Mutations of a minibinder against an asparagine synthetase domain-containing protein

The target was an asparagine synthetase domain-containing protein.

Target sequence: MRPRLSIVTSLGPDSQDLKYAKDIAKKYSDNHVECVVDFDEIIKVVPKIIKTFKTFDPLEIRNSSVIFFGIKEARHSGYRSIVTGDGADELFAGYNYLQRYFGDLKKLQMILDNLWKIMRFSSIKIGKELEVKVNTPYLEKPLYDLAISMDITEKVGHHKDKNWGKFVLRKAFAKELGTIVWRTKMALEQGSGFEQISNKFYRLIDDEEFAKESNIVAHEKVKVRDKEHLYYYRIYKSLFGSPINEICNSPRCSFCSAPLTYPRYCYTCGAFPPR

Starting binder sequence: NDDDDDEDKDELIDELFDLIDEYSDRVTDPEVRFEVEEFEENEPRFPFMSLGELREVKSYMQELMARDERNR

Computed backbone of the complex, before any changes:
């Protein structure tokens, strides 16, 4: 039997999440690996992500890059199966921004219902590309059905003068995890930091190049927002051609001309509204 | 300082949520109302967007409400 491995991925070396992940790993895993990646490493995997998802949406590419490095590390460590927490924040009100709605549970329930409708989980597809089976217990019927059946008051609760999302989960593991369960700011609310790579693309595309090329791609009915978006579109186009060339009977995104698979967001380019 | 950038982003996201709530109450033009609803549905994406992307969302929302005022 292979030892259990835990992996945390971070853009840059300084994260309080690394400390808490390490404490959990000491108790529940045999090995803990911290994947600290830089811009150059991210750029190397971007083409595969664009190919896998047929997208140049920066949100998908940033998110999937984080996931890619985590799964790649598991594969390099000899693991062919992993377990993720995908779905926990969406089912149990775990995202920090939801805290503004903890005083209005009817609105919070509506937001959670909407969040569940639009969410997508990239780890399964990336796992297939890397030959790693990805297990997602929160998306499986027994746990999903339990989470959906819970009253919203079980998902948000009061502890030590603060209201918390994921309340039922925090309570269930409080004995085993101790004070880590009741942290502010760091463990449950930090993204990977990967959205901050957007401001590093000046290293690859200068201003004159961006101005000229964004005008050229506009003739193909593609609007790129910034250097990051253009960089992704170059790769997308090299793999799939211009989106306007796809034959479709559905409405098209007004920003990139790709067929819309969802009326209120373009999963090809990341536009909303897409019309 | 990474913390300062995160605080600026969090403040902008809170502002966007407040604007969407306000605009939902004020909008009168049915076509503008439909577009405001698109922003409401996409609120869960805001935490994952860059500052530049969020600023563009704010600018577009302001243009929508200017259009609603003209169409009254």
């Amino acid at each position: 039997m292979r030892p259990r491995l835990s992996i945390v991925t971070s853009l840059g070396p300084d994260s309080q999440d690394l400390k808490y992940a390490k404490d959990i790993a000491k108790k529940y895993s045999d090995n803990h690996v911290e994947c600290v990646v830089d811009f150059d490493e991210i750029i190397k995997v971007v083409p595969k992500i664009i190919k896998t998802f047929k997208t140049f949406d920066p949100l998908e590419i940033r998110n999937s890059s984080v996931i890619f490095f985590g799964i790649k590390e598991a594969r390099h460590s000899g693991y062919r199966s992993i377990v993720t927490g995908d779905g926990a924040d969406e089912l149990f009100a775990g995202y920090n921004y939801l805290q503004r709605y903890f005083g209005d549970l009817k609105k919070l329930q509506m937001i959670l219902d909407n969040l569940w409708k639009i969410m997508r989980f990239s780890s399964i597809k990336i796992g297939k590309e890397l030959e790693v089976k990805v297990n997602t217990p929160y998306l499986e019927k027994p746990l999903y059905d339990l989470a959906i059946s819970m009253d919203i008051t079980e998902k948000v609760g009061h502890h030590k003068d603060k209201n918390w999302g994921k309340f039922v989960l925090r309570k269930a593991f409080a004995k085993e995890l101790g004070t880590i369960v009741w942290r502010t700011k760091m463990a449950l609310e930090q993204g990977s930091g990967f959205e901050q790579i957007s401001n590093k693309f000046y290293r690859l595309i200068d201003d004159e190049e961006f101005a000229k090329e964004s005008n050229i791609v506009a003739h193909e009915k593609v609007k790129v927002r910034d250097k990051e978006h253009l960089y992704y579109y170059r790769i997308y186009k090299s793999l799939f051609g211009s989106p306007i060339n796809e034959i479709c009977n559905s409405p098209r995104c007004s920003f990139c001309s790709a067929p819309l698979t969802y009326p209120r967001y373009c999963y090809t380019c990341g536009a909303f509204p897409p019309r | 300082n990474d913390d300062d950038d995160d605080e600026d982003k969090d403040e902008l996201i809170d502002e966007l949520f407040d604007l969407i709530d306000e605009y939902s109450d004020r909008v009168t033009d049915p076509e503008v109302r439909f577009e405001v609803e698109e922003f409401e549905e996409n609120e869960p994406r805001f935490p994952f967007m860059s500052l530049g992307e969020l600023r563009e969302v704010k600018s577009y929302m302001q243009e929508l409400m200017a259009r609603d005022e003209r169409n009254r």

Every structure and every effect on binding reported here came from computation, not from experiment.

1. Asparagine in place of Glu38, in the binder's second helix: a better predicted binder than the starting design. Glu38 had formed a salt bridge with target Arg275. Asn38 gave that up, stayed against target Arg264 and Pro273, and hydrogen-bonded to the Arg264 backbone. A shorter, neutral side chain seemed to suit this target loop. The variant became the template, the design to which further mutations were added.

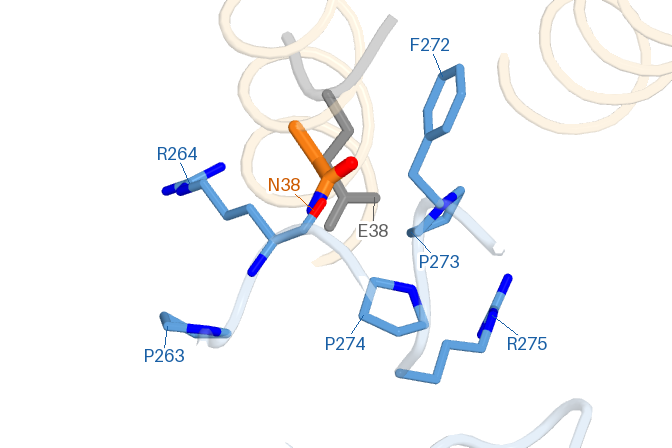
Asparagine (orange) in place of Glu38 (gray), with target residues including Arg264, Pro273 and Arg275 in blue. In every panel, a dashed line is a polar contact in that particular model; a bond that most other predictions lack is treated as absent in the text.

2. With aspartate in place of Glu41, valine in place of Arg45 and tryptophan in place of Phe48, all in helix 2, affinity was estimated to be far lower than the template's. Asp41 kept the salt bridge to target Arg264 but lost the links to target Lys117 and Tyr262. Val45 met target Leu59 and Phe272, whereas arginine had reached Ile118, Tyr265 and Tyr267. Trp48 exchanged packing against target Leu59, Tyr95 and Glu189 for a backbone hydrogen bond to Arg62. Any of these losses could have mattered.

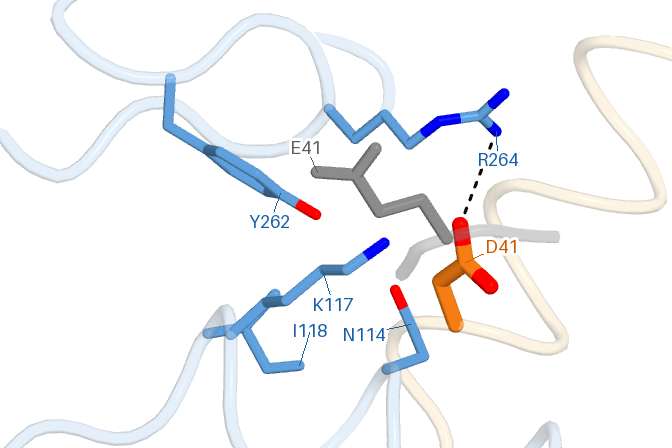
Aspartate in place of Glu41, with target Lys117, Tyr262 and Arg264.

3. Glutamine in place of Glu40, in helix 2, was compared with the template; the computed outcome was flat for binding. Glutamate had only grazed target Met110 and Asn114, and glutamine only grazed target Lys107, so this charge appeared to matter little. The template was kept.

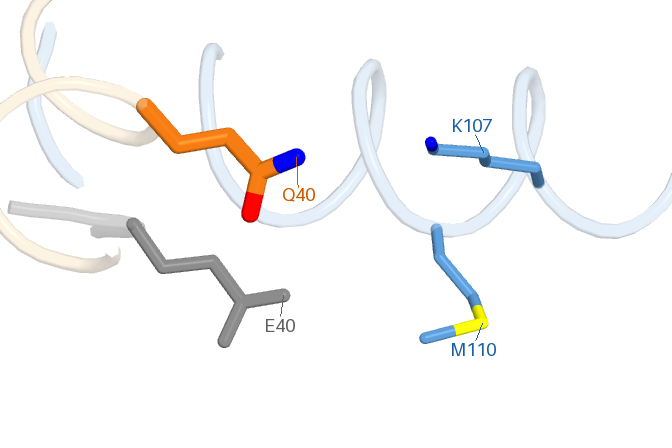
Glutamine in place of Glu40, with target Lys107 and Met110.

4. Summary for methionine in place of both Phe17 (helix 1) and Asn42 (helix 2): a large predicted setback. Phe17 had rested on target Tyr101, while Asn42 had hydrogen-bonded to the backbone of target Arg264 and touched Phe272. The variant could not be placed reliably on the target, leaving no new contacts to interpret.

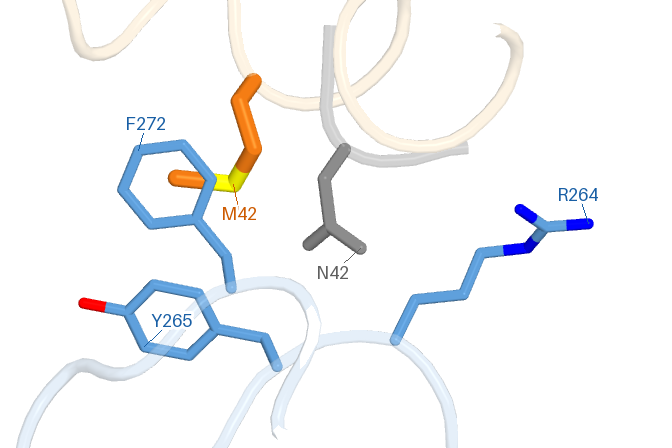
Methionine in place of Asn42, with target Arg264, Tyr265 and Phe272.

5. Model output for arginine in place of Lys9 (helix 1) and histidine in place of Gly52 (helix 3): improved binding to the target. Lys9 had only brushed target Gln190, whereas Arg9 lay against target Glu195. Gly52 had made no consistent contact, but His52 reached a target loop, hydrogen-bonding to the Arg225 backbone and resting on Asp226. Binder Asp6 also gained a hydrogen bond to target Gln196. Both new side chains plausibly suited their acidic neighbours, though their contributions could not be separated. This variant became the template.

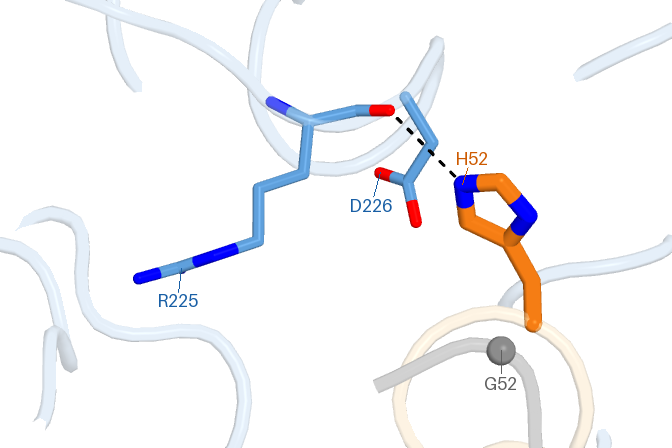
Histidine in place of Gly52, with target Arg225 and Asp226.

6. With histidine in place of Asp6, threonine in place of Asn38 and leucine in place of Asn42, predicted affinity fell sharply. In helix 1, His6 lost the hydrogen bond to target Gln196, although it also removed a negative charge near target Glu195. Thr38 and Leu42 still lay against the target, but neither bonded to its Arg264 backbone as the asparagines had. The loss of these polar contacts may together have caused the drop.

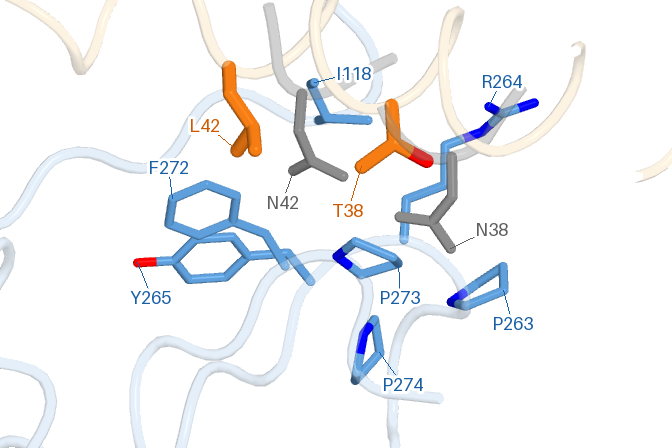
Threonine in place of Asn38 and leucine in place of Asn42, with target Arg264, Tyr265, Phe272 and Pro273.

7. Valine in place of Glu53, in helix 3: a far worse predicted binder. Glu53 had formed a salt bridge with target Arg62, despite lying near the target's acidic Asp226 and Glu228. Valine merely skimmed target Arg225, and binder Asp6 and His52 lost contacts too. The salt bridge was apparently worth more than relief from the nearby like charges.

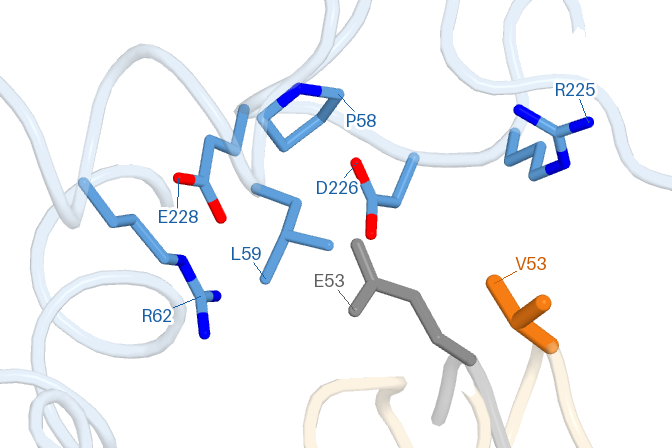
Valine in place of Glu53, with target Arg62, Arg225, Asp226 and Glu228.

8. The variant with methionine in place of Asn42, this time alone, had a lower estimated affinity than the template. Met42 lay against target Tyr265 and Phe272 but could not replace the amide's hydrogen bond to the target Arg264 backbone. Binder Asn38 lost its bond to that backbone as well. Added hydrophobic contact did not seem to compensate.

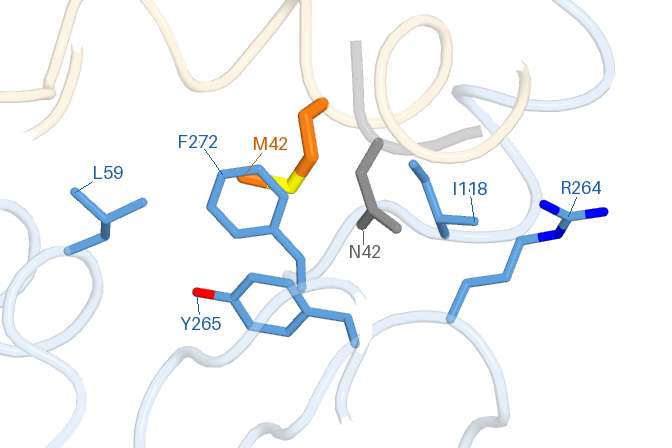
Methionine in place of Asn42, with target Leu59, Ile118, Arg264, Tyr265 and Phe272.

9. Tyrosine in place of Phe34 and phenylalanine in place of Asn42, both in helix 2, were compared with the template; the computed outcome was strongly negative for binding. Tyr34 made fuller contact with target Arg264, and Phe42 spread across target Ile118, Tyr262, Arg264, Tyr265 and Phe272. However, the hydrogen bonds from position 42 to the target backbone and from binder Arg45 to target Tyr267 disappeared. Along with the methionine and leucine variants, this suggested that position 42 preferred a small polar residue.

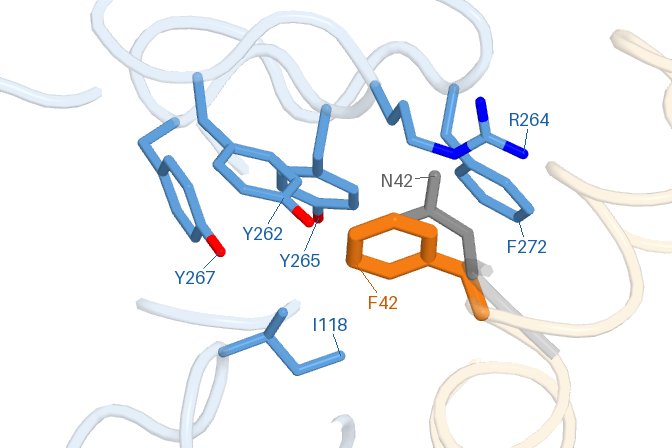
Phenylalanine in place of Asn42, with target Ile118, Tyr262, Arg264, Tyr265 and Phe272.

10. Summary for lysine in place of Glu41: a predicted setback. Glu41 had formed a salt bridge with target Arg264, hydrogen-bonded to Tyr262 and touched Ile118. Lys41 lost those interactions, although its backbone bonded to target Asn114. It also set a positive charge against Arg264, which was probably unfavorable.

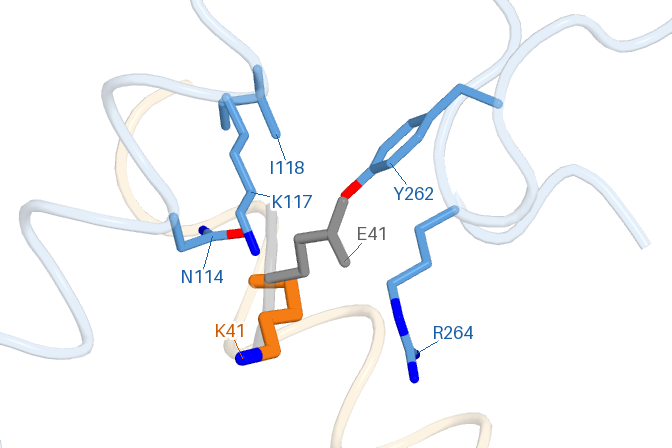
Lysine in place of Glu41, with target Asn114, Tyr262 and Arg264.

11. Model output for isoleucine in place of Phe46 (helix 2) and aspartate in place of Glu53: greatly impaired binding. Ile46 scarcely reached target Phe272, where the aromatic ring had rested. Asp53 paired with target Arg225 instead of Arg62 and remained near Asp226. As with valine at this position, losing Arg62 was a likely cause, although the mutation at 46 may have contributed.

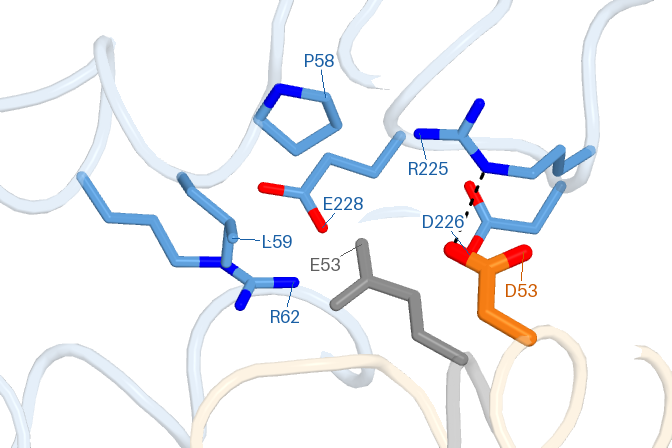
Aspartate in place of Glu53, with target Arg62, Arg225 and Asp226.

12. With tyrosine in place of Glu40, leucine in place of Phe48 and arginine in place of Glu56, modelled affinity fell. Tyr40 replaced a salt bridge to target Lys107 with a hydrogen bond and packing. Leu48 kept the backbone bond to target Arg62 but lost contact with Ala187 and Glu189. In helix 3, Arg56 brought a positive charge against target Arg225, whose backbone no longer bonded to binder His52. Repulsion there was one possible cause among several.

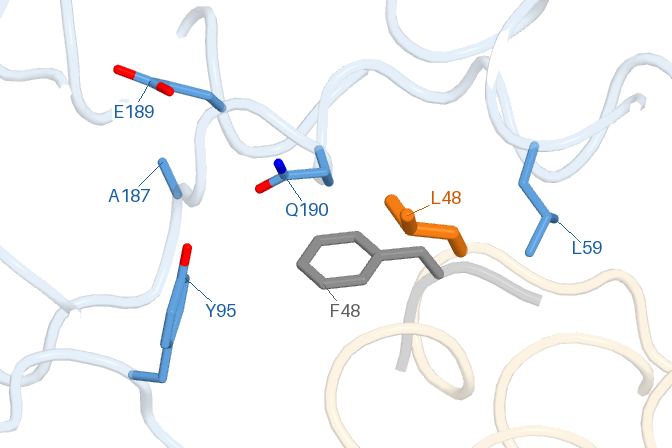
Leucine in place of Phe48, with target Leu59, Tyr95, Ala187 and Glu189.

13. Phenylalanine in place of Pro44, lysine in place of Phe48 and alanine in place of Ser50: a better predicted binder. In helix 2, Pro44 had touched target Leu115 and Ile118, and Phe44 extended that contact to target Tyr97 and Met119. Lys48 retained only the backbone bond to target Arg62, and Ala50, in the following loop, stayed as peripheral as serine. Fuller coverage of the hydrophobic patch by Phe44 was the most plausible gain, but it was not tested alone. All three mutations entered the template.

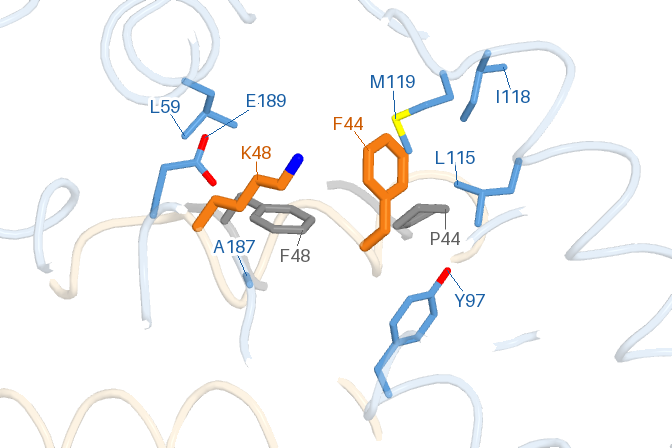
Lysine in place of Phe48 and phenylalanine in place of Pro44, with target Tyr97, Leu115, Ile118, Met119 and Glu189.

14. The variant with leucine in place of Phe46 had an estimated affinity close to the template's. Leucine largely gave up the contact with target Phe272, suggesting that the ring at 46 was dispensable in this setting. The mutation was not retained.

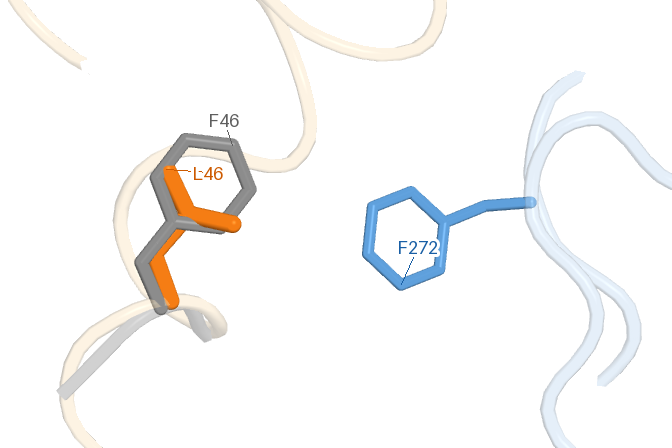
Leucine in place of Phe46, with target Phe272.

15. Aspartate in place of Phe34, valine in place of Asn38 and isoleucine in place of Pro47, all in helix 2, were compared with the template; the computed outcome was positive for binding. Val38 lost the hydrogen bond to the target Arg264 backbone but added target Phe272 to its packing against Arg264 and Pro273. Asp34 mostly withdrew from Arg264, and Ile47 just brushed target Gln190, where proline had lacked a stable contact. Target Arg100 exchanged a salt bridge with binder Asp18 for one with binder Glu43. Nonpolar packing or removal of a helical proline may have helped, but the contacts gave no clear explanation. This variant became the template.

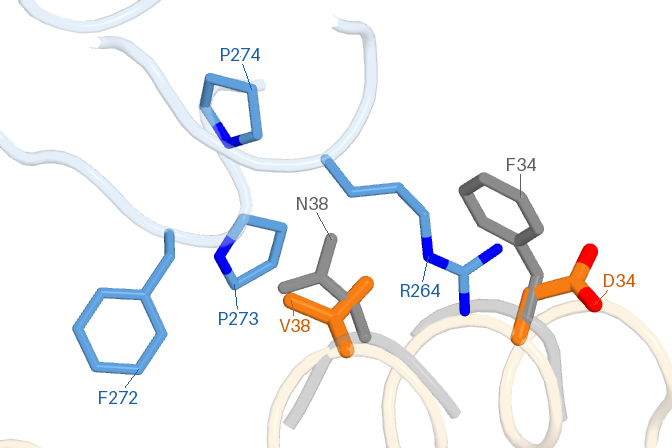
Valine in place of Asn38 and aspartate in place of Phe34, with target Arg264, Phe272 and Pro273.

16. Summary for aspartate in place of both Glu35 and Glu41, in helix 2: a neutral change in predicted binding. The shorter acids kept their salt bridges, to target Arg275 and Arg264 respectively, although Asp41 lost the hydrogen bonds to target Asn114 and Tyr262. Charge thus seemed to matter more than length at 41, hinting that variant 2 had suffered mainly from its other mutations. The template stayed unchanged.

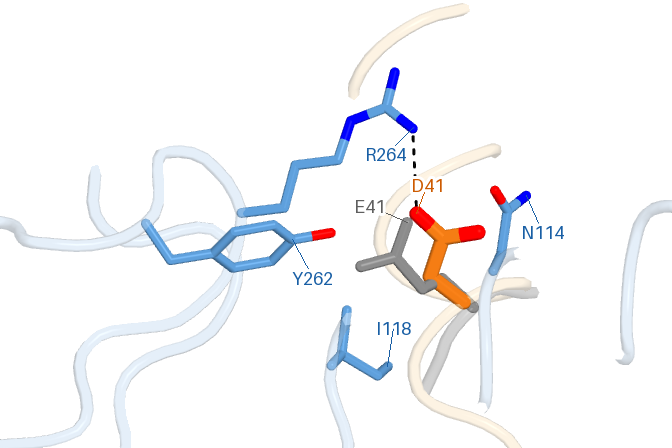
Aspartate in place of Glu41, with target Asn114, Ile118, Tyr262 and Arg264.

17. Model output for methionine in place of Asp21, in helix 1: essentially unaltered binding. Met21 traded a salt bridge with target Arg100 for packing against Arg100 and Tyr101. Binder Asp14 and Asp18 paired with that arginine instead, perhaps offsetting the loss. The mutation was not adopted.

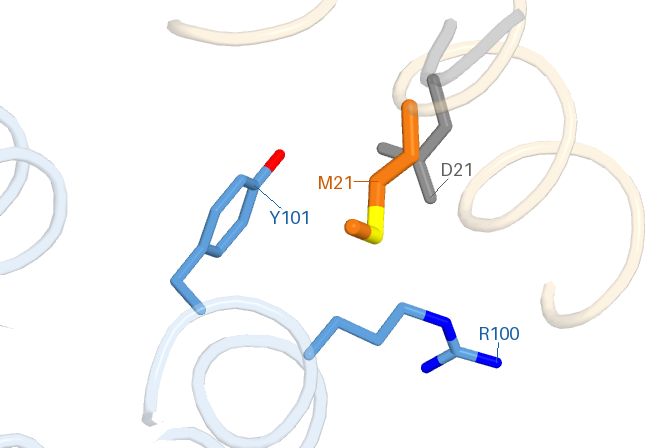
Methionine in place of Asp21, with target Arg100 and Tyr101.

The best design was variant 15, with a confidently modelled interface and far better predicted binding than the starting design. It carried the new residues Arg9, Asp34, Val38, Phe44, Ile47, Lys48, Ala50 and His52.

Final binder sequence: NDDDDDEDRDELIDELFDLIDEYSDRVTDPEVRDEVEVFEENEFRFIKMALHELREVKSYMQELMARDERNR

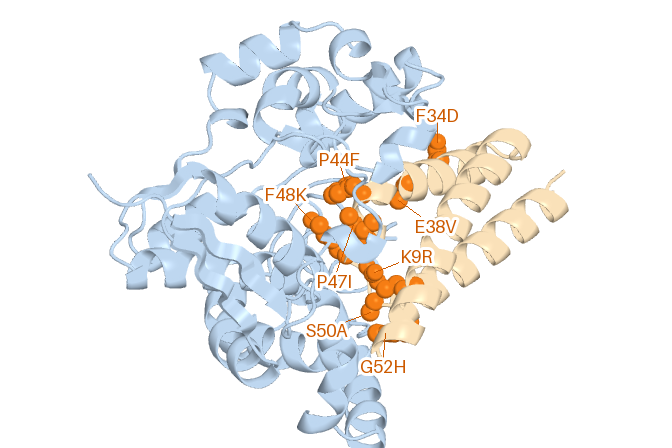
The final complex, with the target pale blue, the binder pale orange and side chains that differ from the start as orange spheres.

The predictions favored a binder whose second helix laid nonpolar side chains on the target's hydrophobic patches: Phe44 on target Tyr97, Leu115, Ile118 and Met119, and Val38 and Phe39 on target Phe272 and Pro273. Single mutations supported an acid at binder position 41 facing target Arg264, glutamate at 53 reaching target Arg62, and asparagine at 42, although its hydrogen bond to the target backbone was absent from the final model. On the other helices, binder Arg9 and His52 paired with target Glu195 and Asp226. Like Phe44 and Val38, they were favored only as part of combined changes.

Binder positions 21, 40 and 46 each tolerated a substitution, and position 48, bonding through its backbone, did not need an aromatic ring. The predictions disfavored larger hydrophobic residues at 42, a positive charge at 41, and shorter residues at 53 that lost hold of target Arg62.